The target is a HAD family phosphatase from Eubacteriales.

Target sequence: MGTRLIALDLDGTLLNEKMHVSEKTRQVMELCAQRGIEIVPATGRALPAVPEEVLSLPGVHYGIFTNGAVVRDFGKNTWVSESCLSWEETIRVIEVLRRHPVIYDMYVSEGGVSETRLLAQLEEYGIPERECAYIRATRRAVTDMVEYLREKKCPVQKMNLNFKDRESKQAVRAKLEAMPEVLVTSSLPWNLELNAAGITKGSGLRNLCQYLGIEAEETMAFGDGENDWPMLEAAGIGVAMENGAPFLKERADRIAASNREDGVAEAIRRWVLI

Starting minibinder sequence: MDIEEVKKYIYNQLKRSYQYLAFKYLNLDEEEFYKLEDEIEKELEKFKDSEEKRKEFLRKKIEELLEKMK

Predicted structure:
Amino acid sequence: MGTRLIALDLDGTLLNEKMHVSEKTRQVMELCAQRGIEIVPATGRALPAVPEEVLSLPGVHYGIFTNGAVVRDFGKNTWVSESCLSWEETIRVIEVLRRHPVIYDMYVSEGGVSETRLLAQLEEYGIPERECAYIRATRRAVTDMVEYLREKKCPVQKMNLNFKDRESKQAVRAKLEAMPEVLVTSSLPWNLELNAAGITKGSGLRNLCQYLGIEAEETMAFGDGENDWPMLEAAGIGVAMENGAPFLKERADRIAASNREDGVAEAIRRWVLI
Amino acid sequence: MDIEEVKKYIYNQLKRSYQYLAFKYLNLDEEEFYKLEDEIEKELEKFKDSEEKRKEFLRKKIEELLEKMK
Repeated sequence: MGTRLIALDLDGTLLNEKMHVSEKTRQVMELCAQRGIEIVPATGRALPAVPEEVLSLPGVHYGIFTNGAVVRDFGKNTWVSESCLSWEETIRVIEVLRRHPVIYDMYVSEGGVSETRLLAQLEEYGIPERECAYIRATRRAVTDMVEYLREKKCPVQKMNLNFKDRESKQAVRAKLEAMPEVLVTSSLPWNLELNAAGITKGSGLRNLCQYLGIEAEETMAFGDGENDWPMLEAAGIGVAMENGAPFLKERADRIAASNREDGVAEAIRRWVLI
Repeated sequence: MDIEEVKKYIYNQLKRSYQYLAFKYLNLDEEEFYKLEDEIEKELEKFKDSEEKRKEFLRKKIEELLEKMK
């Protein structure tokens, strides 16, 4: 049984340390595309934040975004799946967040949304100057996110939370984890990310495979972080990057070289393009 | 911001930079990171009367991590 689909995390996996897809990796993707193998970006990033050089790779016809909240069919220009927080659920989350020192935003189809008052506080939270500029440039600032949600009644793909300190993060996390409708994850000591319950890169991969009629045994997935384990577990062959978390490397089916060494490309040549 | 607010901002930036490097470079889990954070705060308490000494301490810790990355 051959590999028909390769799912790829971006940061720390497909993207090298310079945040680019190397020429070697692009050439390997071209070989995969010639064999009809689907190349599927699978990322915590929202679609507007994904580099064009990733979306333009040969063989990319589908993508898994916002940790699995949405799965895209680029050819039909439609969503394979949308598994988001409802606007009502998001309002309940915001009502908790308002009582604590936390900066939050949300991703909807049009991009990121945050409140003017929160965007004014970024420096207080120690967020690097370049990142502050990026956030302000890419988030739509509104006066009141709750009113935005009541007016738009739009699904919310993911929320990002930034904390000043451990105590605030722990207090908010405890309250959010008591809410059955949200899944809480963390990628940094000072952040939390919120998705709808049960929504992971793994559930995104399963939804895509069902849509395409591809069996799990026909898939390979690559990742480096905590949010990649459900995807690696769901795939026929889960591959951890050498630069990845120890937890992931201990559980993956195989280990690829680091993203600094084009580990994805080398692994595909060795295990898929025989 | 007034000058004291700018100094606090610079200090917080330095502290966050160290936390990021330690977390990513040492490949720590959350519990290990909190343990390290507690050790650093204990050392910073020794310099509670001098923000400049606390900043110097953090800068040295960052340099130690960067040297290990070689």

All structures and binding effects described here were computed, and none is an experimental finding.

The first step, R to D at position 16 of the binder, was predicted to be damaging. From helix 1, the arginine had hydrogen-bonded to the backbone of target Y125 and F163 while resting against G126 and W190. With aspartate, the binder could not be placed reliably. A short, acidic side chain cannot donate those hydrogen bonds, which may explain the loss. The starting design remained the parent, the best design so far and the basis for the next substitution.

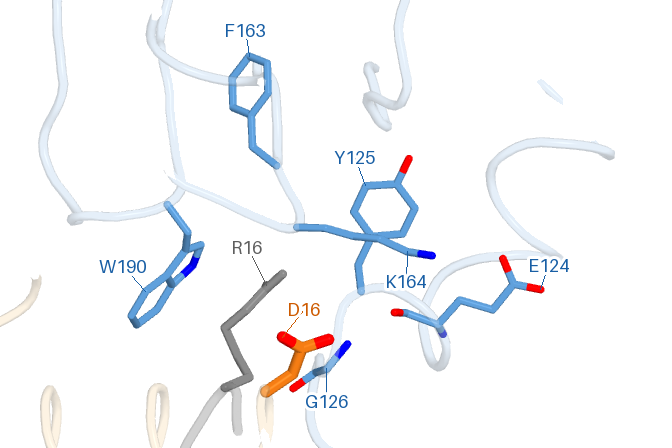
R to D at position 16, with the old side chain in gray, the new one in orange, and target residues including Y125, F163 and W190 in blue. These views use one predicted model apiece and draw its polar contacts as dashes; a bond that most other predictions lack is treated as absent in the text.

With Y to N at position 20, the binder was predicted to bind more weakly. The tyrosine ring had lain against target L188 and W190, whereas the variant had no dependable binding mode. Asparagine is probably too small and polar to cover that hydrophobic patch, and Y20 stayed.

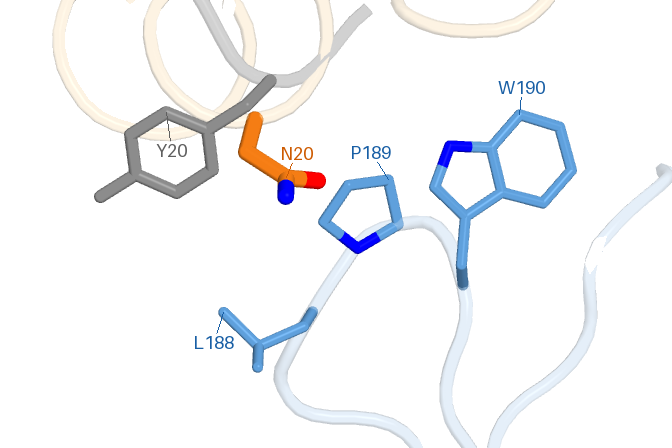
Y to N at position 20, beside target L188, P189 and W190.

Changing R to Y at position 16 was predicted to be damaging, and the change was dropped. A ring could in principle pack against target W190 as arginine had, but no trustworthy complex emerged. Bulk alone apparently could not replace a flexible, positively charged side chain that reached the target backbone at both Y125 and F163.

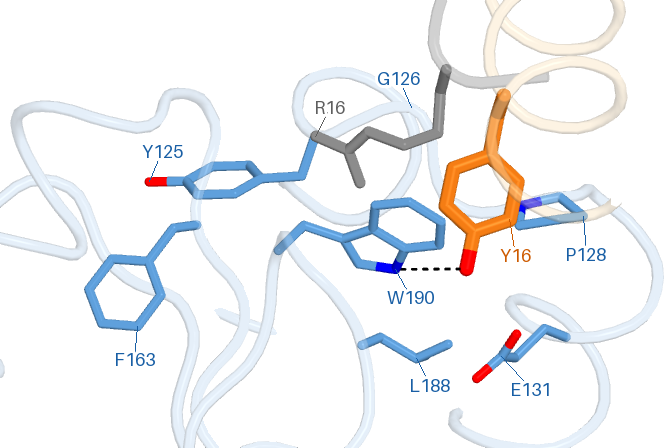
R to Y at position 16, with target Y125, G126, F163 and W190 among the residues shown.

In helix 2, F to W at position 33 gave a design predicted to bind more weakly than the parent. Phenylalanine had sat against target P189, and with tryptophan the binder's placement became uncertain. Both are aromatic, so the larger indole may simply have fitted the space poorly. F33 was retained.

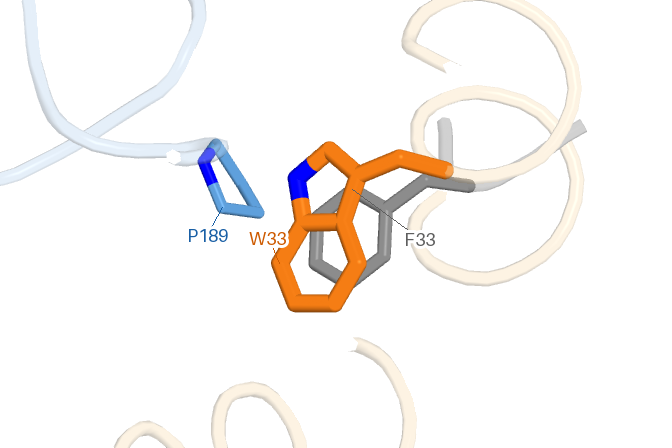
F to W at position 33, next to target P189.

The substitution R to Q at position 16 was predicted to be damaging and was set aside. No convincing arrangement replaced the arginine's contacts with target Y125, G126, F163 and W190. Glutamine can donate hydrogen bonds but is shorter and neutral, suggesting that arginine's reach, charge or guanidinium shape mattered too.

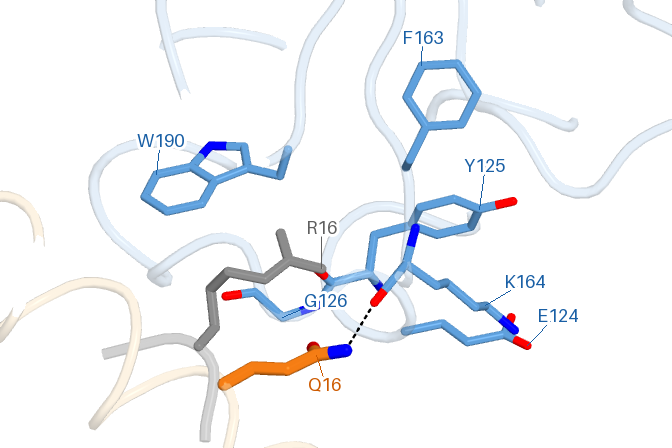
R to Q at position 16, near target Y125, G126, F163 and W190.

Next came N to A at position 12, which was predicted to be highly advantageous. Asparagine had only grazed target E124 and G126, and alanine just brushed these and E123. The clearer changes lay elsewhere: binder Y9 gained packing against target E124, and binder Q13 gained a hydrogen bond to target E129, although binder E30 lost its salt bridge to target R173. A small residue that favors helices plausibly let helix 1 settle better against this stretch of the target. This design became the parent.

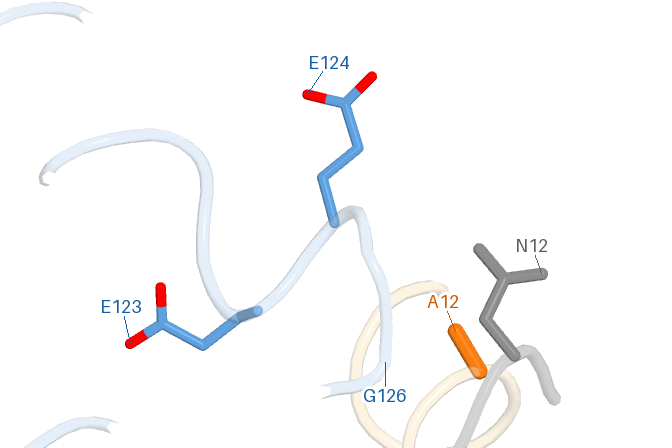
N to A at position 12, facing target E123, E124 and G126.

After K to I at position 55, the binder was predicted to bind much more weakly. Neither side chain at this helix 3 site made lasting contact with the target, yet binder Y9 lost its packing on target E124, and binder Q13 its hydrogen bond to target E129. The effect was presumably indirect, and the contacts did not reveal its cause. K55 was kept.

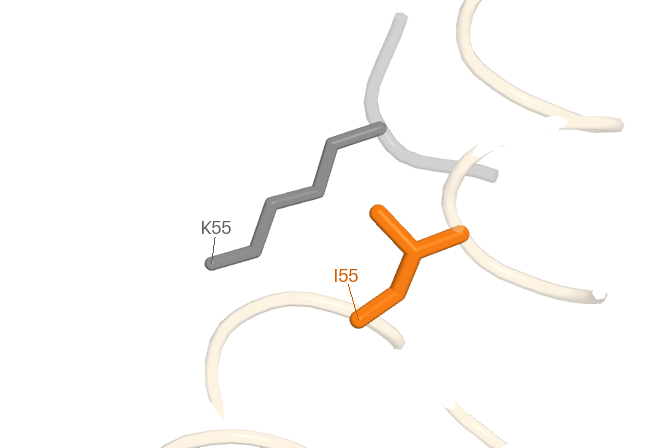
K to I at position 55, with no target residue close enough to draw.

Also in helix 3, L to E at position 66 was predicted to be tolerated, leaving binding about unchanged. Neither leucine nor glutamate engaged the target consistently, so the new charge probably had little to disturb at the interface. The substitution was not carried forward.

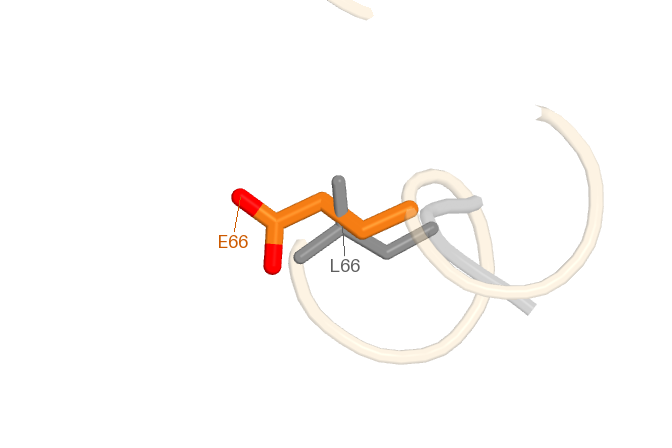
L to E at position 66, too far from the target for any of its residues to appear.

The charge reversal E to K at position 37 was predicted to be severely damaging. Glutamate had formed a salt bridge with target R166, and the lysine variant could not be docked with any certainty. Replacing that attraction with two like charges was the likely problem. The parent kept E37.

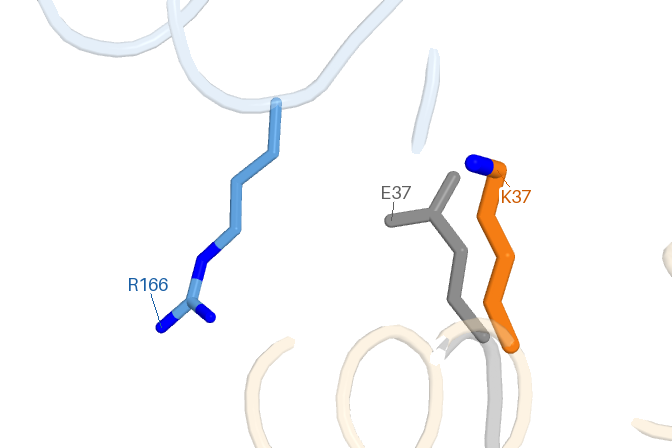
E to K at position 37, opposite target R166.

A binder carrying R to A at position 16 was predicted to bind far more weakly and was not pursued. Alanine lacks the atoms that had bonded to the backbone of target Y125 and F163 and reached G126 and W190, and the complex was left poorly defined. Together with aspartate, tyrosine and glutamine, this pointed to a specific need for arginine's long, cationic side chain.

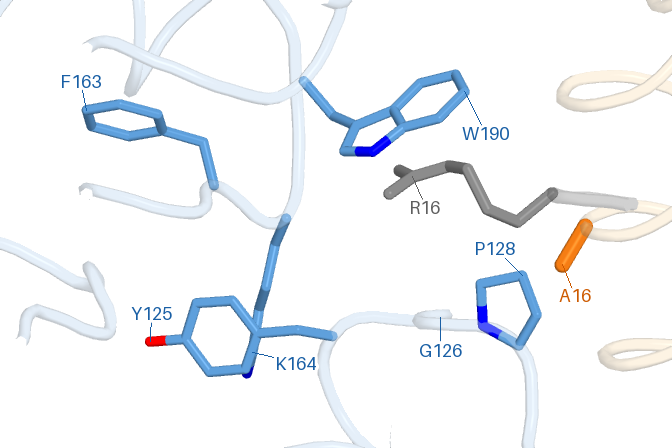
R to A at position 16, shown with target residues including Y125, G126, F163 and W190.

Going from A to W at position 12 was predicted to be strongly damaging. Alanine had lightly touched target E123, E124 and G126, while tryptophan skimmed only G126. The contacts of binder Y9 with target E124 and binder Q13 with target E129 disappeared. Since both were also absent with asparagine, a small side chain here seemed to help its neighbors reach the target. A12 stayed.

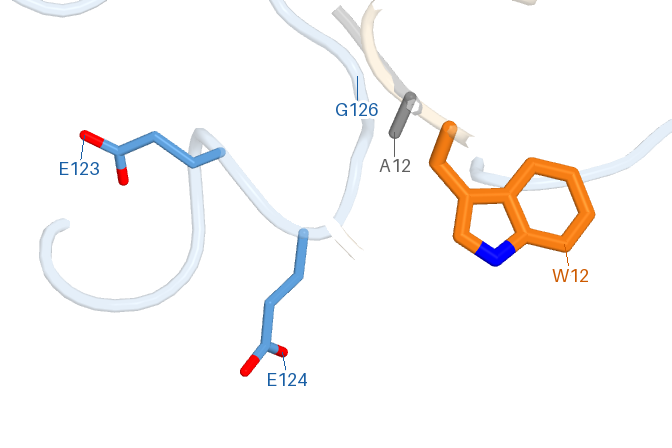
A to W at position 12, alongside target E123, E124 and G126.

With Q to N at position 13, the design was predicted to bind much more weakly. Glutamine had packed against target G126 and hydrogen-bonded to both E129 and the backbone of I127. Asparagine made only glancing contact with G126, I127 and P128. It carries the same amide on a chain one carbon shorter, so lost reach was the likeliest explanation. The parent was unchanged.

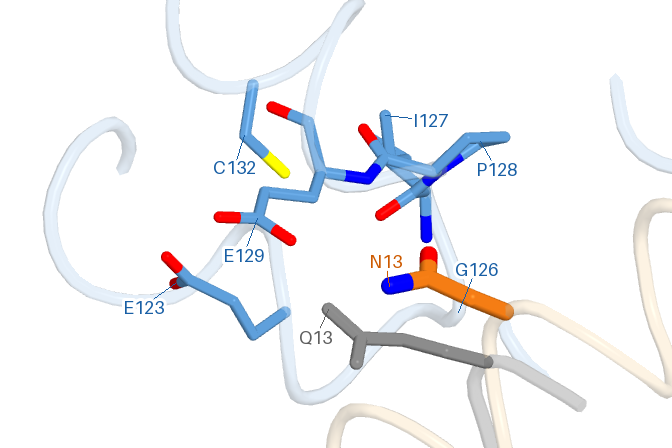
Q to N at position 13, near target G126, I127, P128 and E129.

The substitution F to Q at position 33 was predicted to be very damaging and was discarded. In this parent the ring leaned on both P189 and W190 of the target, while glutamine yielded no reliable bound structure. Taken with the tryptophan result, this suggested that the site prefers a nonpolar group of about phenylalanine's size.

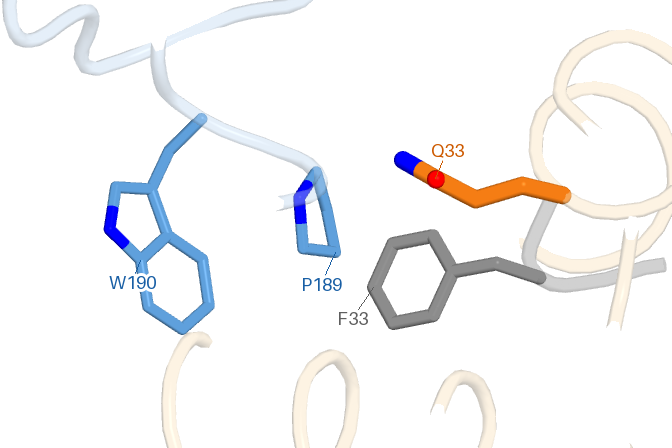
F to Q at position 33, beside target P189 and W190.

In helix 1, Y to K at position 9 gave a binder predicted to bind more tightly. Lysine lay against target E123 and E124 as tyrosine had, and binder Q13 gained packing against E123. A positive charge probably suited those two glutamates, although no salt bridge was seen in the model. This became the new parent, carrying both K9 and A12.

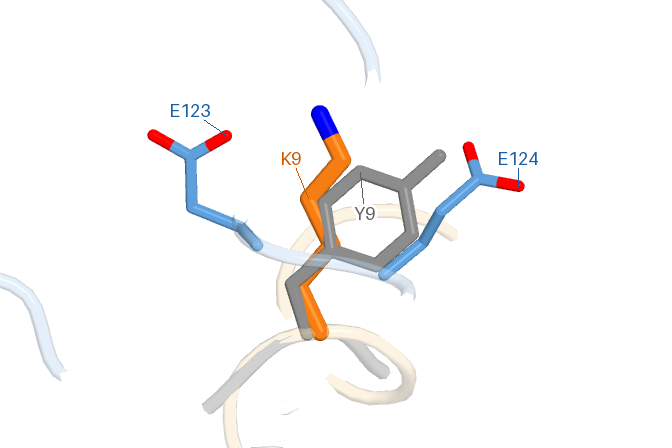
Y to K at position 9, next to target E123 and E124.

Changing Q to M at position 13 was predicted to be heavily damaging. Methionine still rested on target G126, but the packing against E123 and the hydrogen bonds to E129 and the I127 backbone were gone. A hydrogen bond gained between binder R16 and the backbone of target F163 did not compensate. Methionine offers length without an amide, and asparagine an amide without the length, so the site appeared to need both. Q13 was retained.

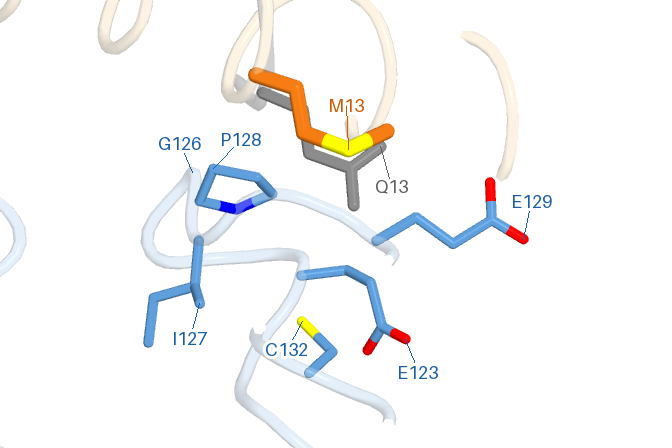
Q to M at position 13, with target E123, G126, I127 and E129 among those drawn.

The best design overall combined N to A at position 12 with Y to K at position 9. It was predicted to bind far more tightly than the starting design, with moderate confidence in the modelled interface.

Final sequence: MDIEEVKKKIYAQLKRSYQYLAFKYLNLDEEEFYKLEDEIEKELEKFKDSEEKRKEFLRKKIEELLEKMK

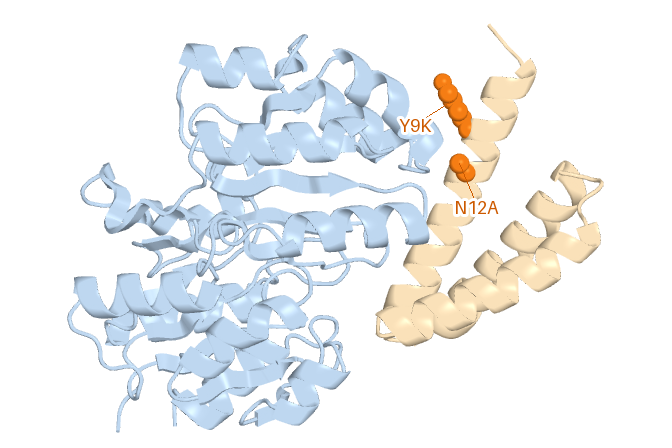
The whole final complex, with the target in pale blue, the binder in pale orange, and the changed side chains K9 and A12 as orange spheres.

For this target, the predictions favor a first helix that fits closely along target E123 to E129. That means lysine at binder position 9 beside the glutamates, a small residue at 12, glutamine at 13 to reach target I127 and E129, and arginine at 16 to bond to the target backbone at Y125 and lie against W190.

They also favor covering target L188, P189 and W190 with the binder's aromatic Y20, F23 and F33, and meeting target R166 with an acidic residue at 37. Binder D38 and E30 added salt bridges to target R166 and K169, respectively, though these two, like F23, were never varied. The predictions argue against replacing R16, putting bulk at 12, shortening Q13 or removing its amide, trading the rings at 20 or 33 for amides, enlarging F33, or reversing the charge at 37. Positions away from the interface deserve care too, since glutamate at 66 was predicted to be tolerated but isoleucine at 55 to be strongly damaging.